User: Here is the target, a bacterial ATP synthase epsilon chain: MSSATMTTENTFKFALVSPERILMSEDIKMVTVPGDDGDFGVLPNHAPLLSSLRDGIAVILRADGTEEKVFVSGGFADVNDNVCTILAEDAAALSDLDRAALEAEREKTSEHLKMVDEEEHDDLIKRTRLVRKLERIETKLALIA

And here is the starting 63-residue minibinder: MDEEEILEFLGGSPEARKRFIAEILRLIARAERDEEARRRLRRIVSELFRYKRLFERVLERNR

Co-folded model of the target and the binder:
Amino acid sequence: MSSATMTTENTFKFALVSPERILMSEDIKMVTVPGDDGDFGVLPNHAPLLSSLRDGIAVILRADGTEEKVFVSGGFADVNDNVCTILAEDAAALSDLDRAALEAEREKTSEHLKMVDEEEHDDLIKRTRLVRKLERIETKLALIA
Amino acid sequence: MDEEEILEFLGGSPEARKRFIAEILRLIARAERDEEARRRLRRIVSELFRYKRLFERVLERNR
């Protein structure tokens, strides 16, 4: 049902999802995406595109003109039929990052990695996940320094 | 099955991409009111990234 379509002609549907939650699902004016080959901007009626993401900041211009910045790591951006969907392995709005919480998570993850490294069994998948998690935490801490 | 759709998405099939994204969007629309939809969305996105990591390991071995 679309009783206000004329006021939203310069928008498109945007969704940003990680395994843990839906971070955004709304109509927006523009998003700048950190693609593997460089940042690119998505506007209404953008041509179809699938791009891998590098670690970086997606910058979203909302329908009301305000800006939202979201850290994304490990994912894809899909554009088709006036819908942009970002699927990210890890994502967090910059405004939601908390130094104390990140430092606590770093400590816990470091202890977990230490325990895995002290085991006799080769658990390469678990170790790789923990190392990647630490890298993301360090990046987030740097972004709010 | 979900596994086949994820693998076809990673393989770049345009039709599989459309189906996969449509399912994601359908689940997002239901997630606030439907715990089963929320669990399914979490599972599908988690599995996507699990297979992506496995796919990358195979490529590294073949180099």
């Amino acid at each position: 049902m679309s009783s206000a379509t004329m006021t939203t002609e310069n928008t498109f549907k945007f969704a940003l999802v990680s395994p843990e939650r839906i971070l955004m699902s709304e109509d927006i004016k523009m998003v700048t995406v950190p693609g593997d080959d460089g940042d690119f901007g998505v506007l209404p009626n953008h041509a179809p595109l699938l791009s891998s993401l590098r670690d970086g900041i997606a910058v979203i211009l909302r329908a009301d003109g305000t800006e939202e910045k979201v850290f994304v790591s490990g994912g894809f951006a899909d554009v088709n039929d006036n819908v942009c969907t970002i699927l990210a392995e890890d994502a967090a709005a910059l405004s939601d990052l908390d130094r104390a919480a990140l430092e606590a998570e770093r400590e816990k993850t470091s202890e977990h990695l230490k325990m895995v490294d002290e085991e006799e069994h080769d658990d390469l998948i678990k170790r790789t996940r923990l190392v990647r998690k630490l890298e993301r935490i360090e990046t987030k801490l740097a972004l709010i320094a | 099955m979900d596994e086949e759709e994820i693998l076809e998405f990673l393989g770049g099939s345009p039709e599989a991409r459309k189906r996969f994204i449509a399912e994601i969007l359908r689940l997002i629309a239901r997630a606030e009111r439907d715990e089963e939809a929320r669990r399914r969305l979490r599972r599908i996105v988690s599995e996507l990234f699990r297979y992506k990591r496995l796919f990358e390991r195979v490529l590294e071995r073949n180099r």

Where do they meet?

Expert: The binder's three helices lie mainly against target strands carrying V17, I22, F76, D78, L87 and E89, along with the loop at P19 and E20. All structures and outcomes discussed here are computed, not measured.

User: What do the binder mutations F9Y, R17N and F49M do together?

Expert: The variant ranks far worse than the start, with no reliable pose. Originally F9 rests on target F76, R17 forms a salt bridge with target D78, and F49 lies against target P19, G75, F76 and L87 through E89. Three contact residues change at once, so none can be singled out.

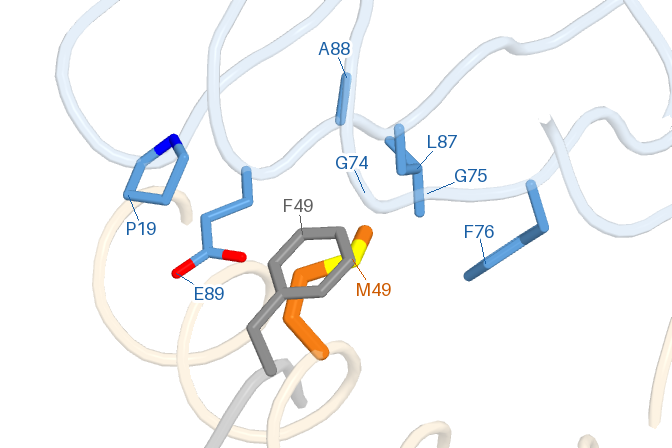
F49M near target P19, F76 and L87, with the old side chain gray, the new one orange and target residues blue. Here and below, any dashes link polar atoms that lie close in one sampled model; only those that persist from model to model count as bonds in the text.

User: And R17S alone?

Expert: The ranking is essentially unchanged. Serine gives up the salt bridge to target D78 and only grazes target L50, while binder F9 reaches L50 and binder L41 reaches target V17. The bridge seems dispensable, and the start remains the current lead.

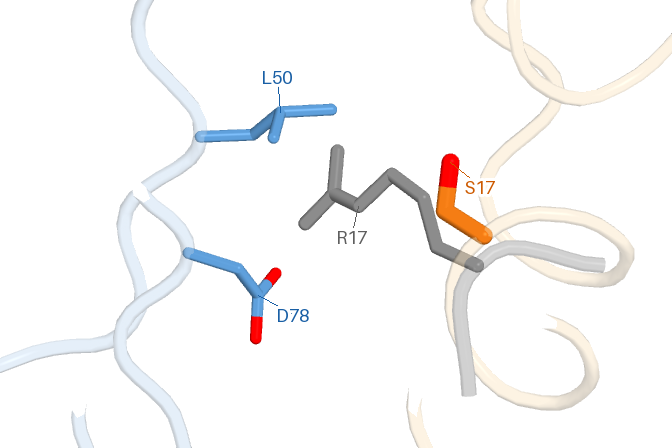
R17S with target L50 and D78.

User: What about I24N, in helix 2?

Expert: It ranks much worse, and no dependable pose emerges. I24 only brushes target L87, so that contact hardly explains the drop. Polar asparagine may disturb the binder's own hydrophobic packing.

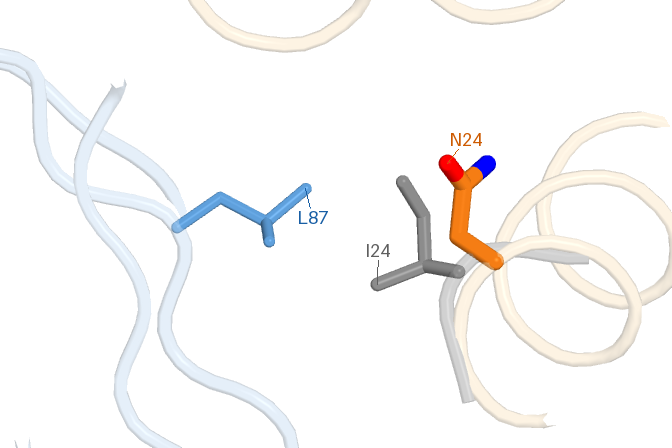
I24N near target L87, laid onto the earlier pose.

User: How do V45A, L48V and F49Y fare?

Expert: They are computed to be strongly unfavorable, leaving the pose uncertain. In the lead, V45 covers target S18 and P19, and L48 covers target F76 and L87. Shrinking both while adding a hydroxyl at 49 plausibly spoils the fit to this largely nonpolar patch.

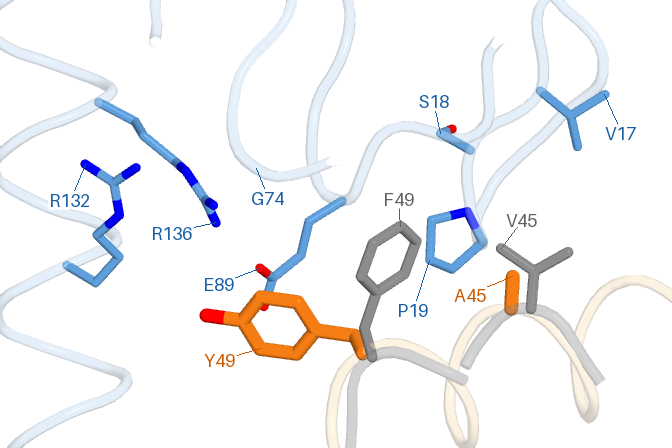
F49Y and V45A near target S18, P19 and E89, laid onto the earlier pose.

User: What happens with L41R, in helix 3?

Expert: Predicted affinity falls sharply. Leucine sits against target I22, whereas arginine, in a different pose, pairs with target D37 and hydrogen-bonds to the backbone of target L50. A charge probably suits the original hydrophobic spot poorly.

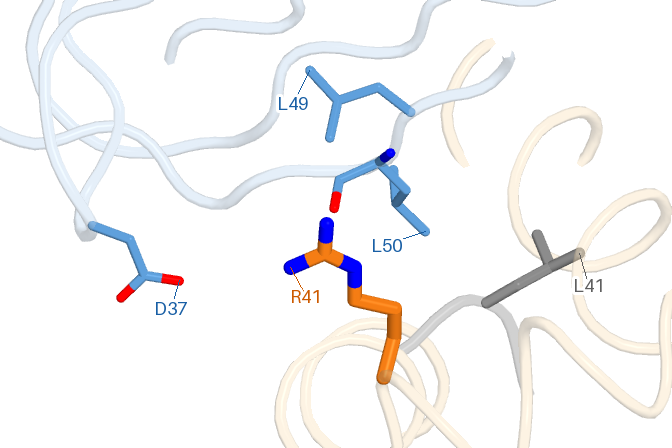
L41R with target D37, L49 and L50, the old binder laid onto the new pose.

User: And L25F?

Expert: The modelled interaction gets weaker. The ring keeps leucine's contact with target V83 and adds target K13, F14 and A15, while binder I28 loses target V17. Other contacts appear too, including a salt bridge from binder K18 to target D81, so a wider footprint is no guarantee. The bulk may shift helix 2.

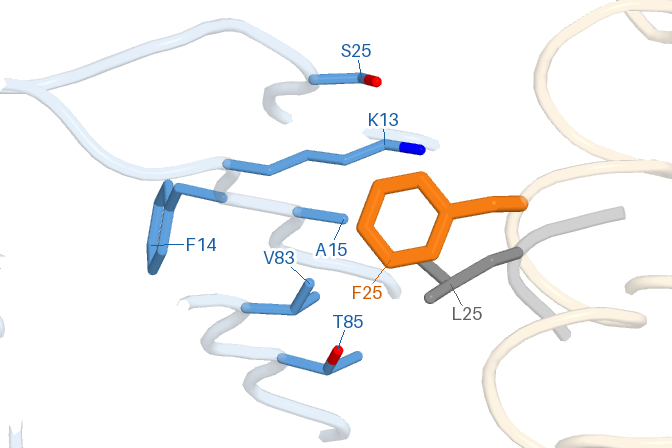
L25F with target K13, F14, A15 and V83.

User: What if L25F comes with L41V and R53G?

Expert: This also ranks worse than the lead. F25 makes the same contacts, V41 still meets target I22, and glycine removes R53's salt bridge to target E89. Since L25F is unfavorable alone, the other two mutations are hard to judge.

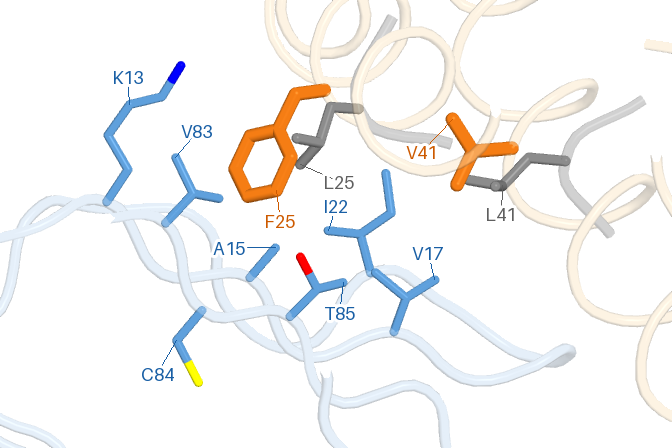
L25F and L41V with target K13, A15, I22 and V83.

User: What does K52I do?

Expert: Predicted affinity drops steeply. Both side chains lie against target F76, so the contacts don't explain it. Lysine's flexibility or charge may matter here.

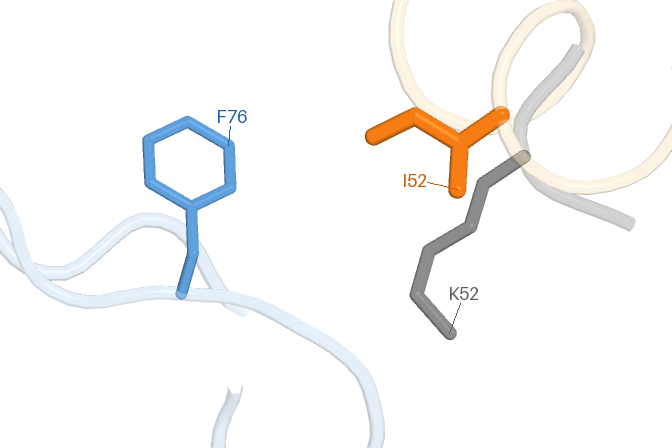
K52I with target F76.

User: And I28V?

Expert: It ranks better and becomes the current lead. Valine, one carbon smaller, keeps target I22 and lets go of target V17, which binder L41 now touches. The helices may settle more comfortably, though L41 also makes that contact in variants that do not improve.

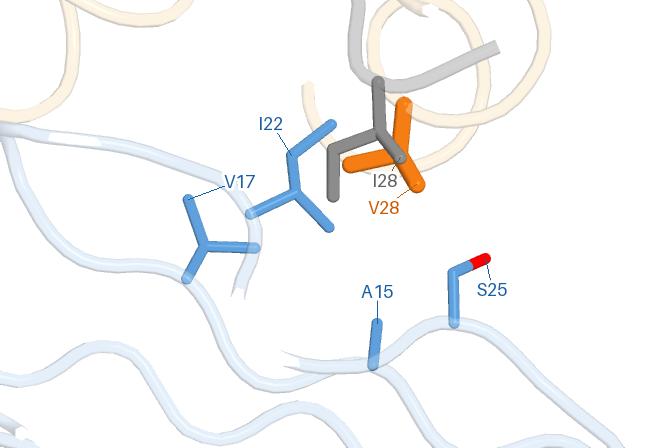
I28V with target V17 and I22.

User: How does L41P compare with that lead?

Expert: The modelled interaction gets much weaker. Leucine's packing on target V17 and I22 disappears, proline makes no lasting contact, and the pose changes. Proline lacks a backbone NH and probably distorts helix 3.

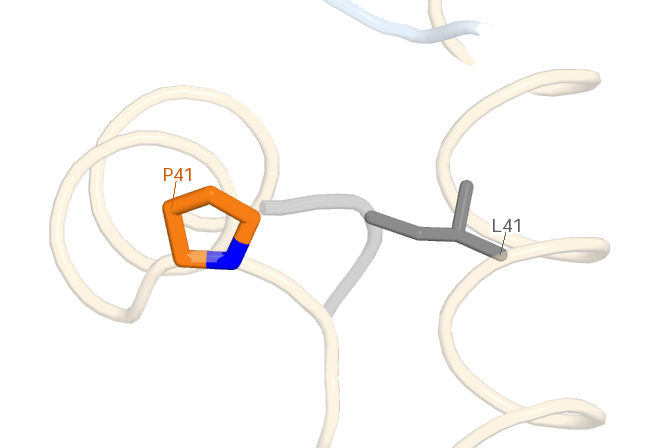
L41P, the old binder laid onto the new pose, with no target residue close enough to draw.

User: What about F49R?

Expert: It is computed to be highly unfavorable, with no trustworthy pose. This time position 49 changes alone. Its broad seat between target P19, F76 and L87 appears to suit a flat, nonpolar ring rather than a charge, even with target E89 nearby.

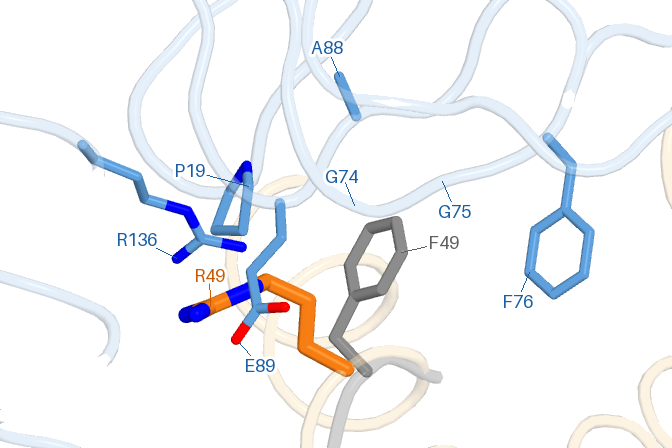
F49R near target P19, F76 and E89, laid onto the earlier pose.

User: And F49R combined with F9Y and L41A?

Expert: The variant ranks far worse, again without a settled pose. F9 normally meets target F76, and L41 covers target V17 and I22. F49R does comparable damage alone, so little is learned about its companions.

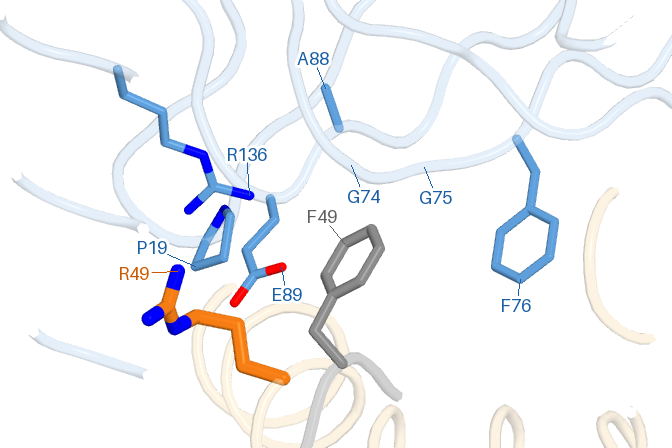
F49R near target P19, G75 and F76, laid onto the earlier pose.

User: What comes of V28M, L41F and R53W?

Expert: Predicted affinity falls a long way, and the pose is unresolved. V28 and L41 both adjoin target I22, so enlarging them could crowd it. Tryptophan also cannot form R53's salt bridge to target E89. These effects can't be separated.

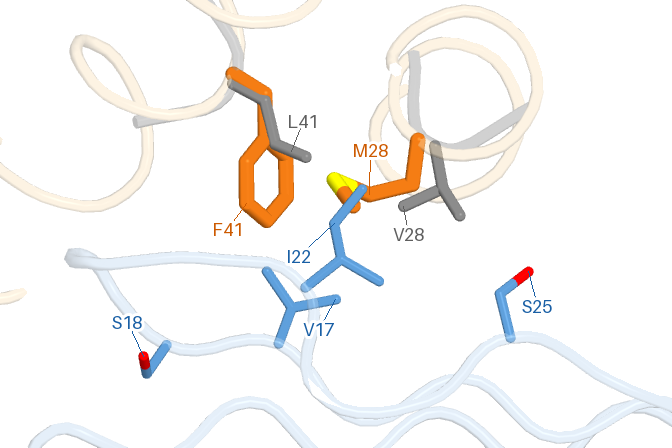
V28M and L41F near target V17 and I22, laid onto the earlier pose.

User: How about R42K with V45L?

Expert: Predicted affinity rises, and both are carried forward. L45 retains target S18 and P19 and extends to target V17 and L87, apparently filling hydrophobic space. Where R42 only skims target P19 and E20, K42 lies against P19 and forms a salt bridge with E20. Binder R38 also gains hydrogen bonds to that loop's backbone. Either mutation could be responsible.

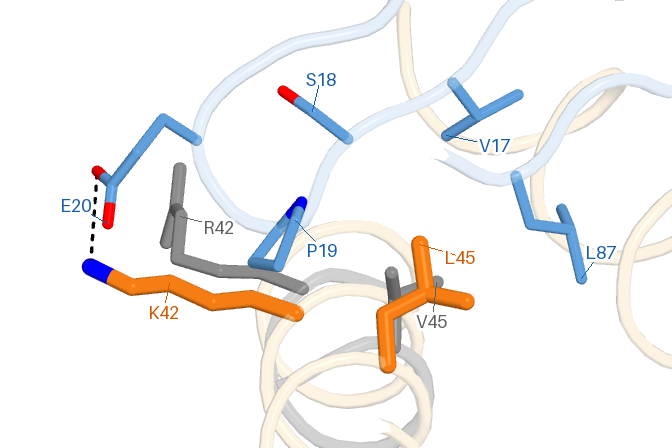
V45L and R42K with target V17, P19, E20 and L87.

User: What do I21V, F49L and R57Y do?

Expert: Together they rank far worse than the current lead. V21 keeps target D78 but loses target T85, and L49 holds only target P19 and E89. Tyrosine gives up R57's packing on target I125 and its hydrogen bond to target T128. All three lose contacts, so any may contribute.

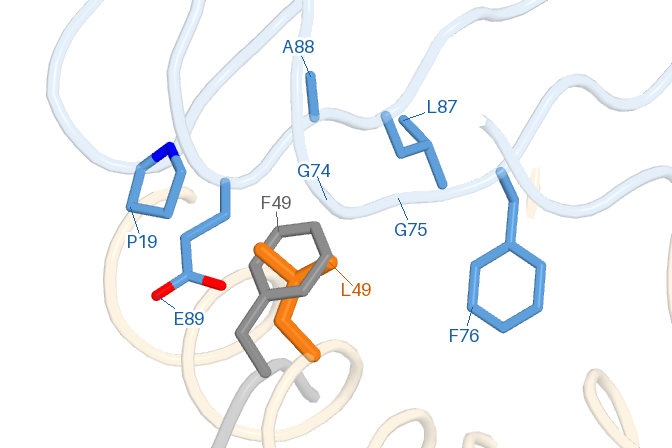
F49L with target P19, F76, L87 and E89.

User: And F20L with R38N?

Expert: The pair is computed to be unfavorable. F20's light touch on target L87 vanishes, as do R38's hydrogen bonds to the backbone of target P19 and E20. Binder K42 loses its salt bridge, and binder L41 and L48 lose packing. Asparagine may be too short to reach the loop, but F20L could matter too.

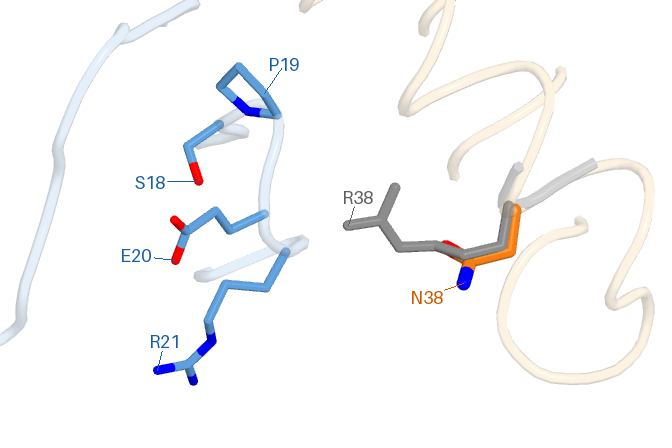
R38N with target P19 and E20.

User: What about E23K, D34S and L48F?

Expert: The modelled interaction gets stronger, making this the current lead. Positions 23 and 34 have no persistent target contact before or after. F48 spans target F76 and L87, where L48 in the previous lead meets only F76. Binder F20 and I21 also settle onto L87, while binder F49 leaves F76. The new ring is a plausible cause, although removing two negative charges could also help against this acidic target.

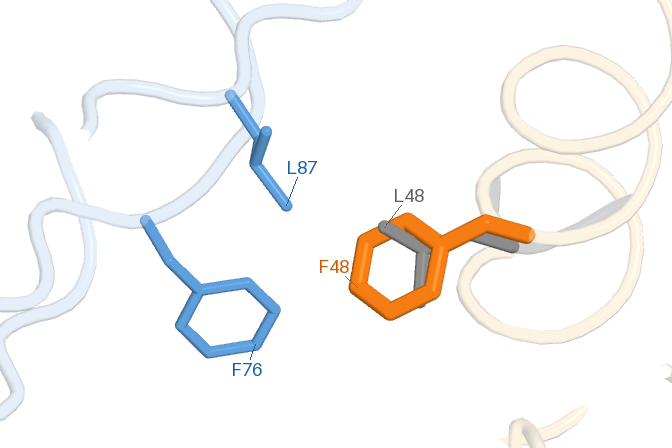
L48F with target F76 and L87.

User: And P14G?

Expert: The ranking holds about level, so the lead stays. Neither residue at this helix 2 position engages the target steadily, and a new contact between binder R53 and target R129 brings no evident gain.

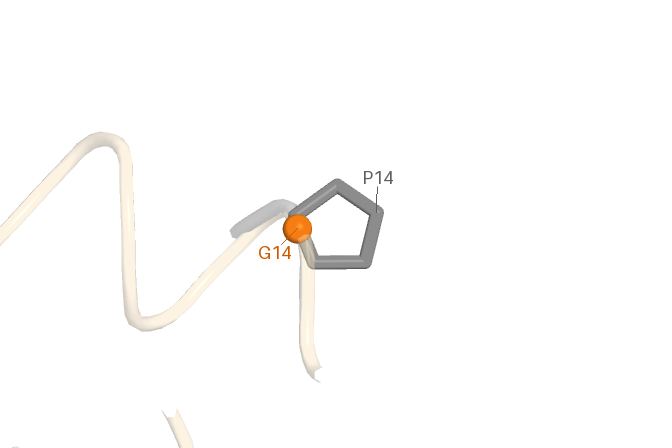
P14G, with no target residue close enough to draw.

User: Which design is best overall, and what does this target want?

Expert: The best carries E23K, I28V, D34S, R42K, V45L and L48F: MDEEEILEFLGGSPEARKRFIAKILRLVARAERSEEARRRLKRILSEFFRYKRLFERVLERNR

It ranks far better than the start, with a confidently predicted interface.

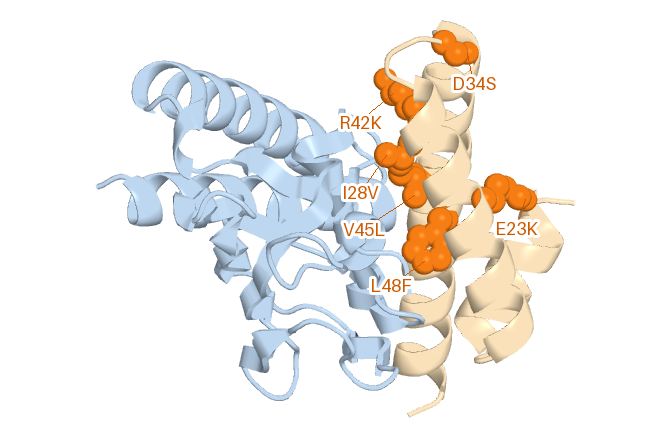
The final complex, target pale blue and binder pale orange, with side chains that differ from the start as orange spheres.

The predictions favor well-fitted hydrophobic cover over target V17, P19, I22, F76 and L87. On the binder, that means a compact valine at 28, leucine at 41 and phenylalanine at 49. Leucine at 45 and phenylalanine at 48 also appear suitable, though each arrives with other mutations. Binder F9, L10 and K52 flank target F76, while F20 and I21 help cover L87.

At the edge, the best design has binder R38 and K42 holding the target's P19 and E20 loop, and R53 pairing with target E89. Their individual worth is untested, and binder R17's salt bridge seems optional.

The predictions argue against arginine at binder 41 or 49, proline at 41, asparagine at 24, phenylalanine at 25 and isoleucine at 52. Every variant that replaces F49 ranks far worse, so that ring is best kept.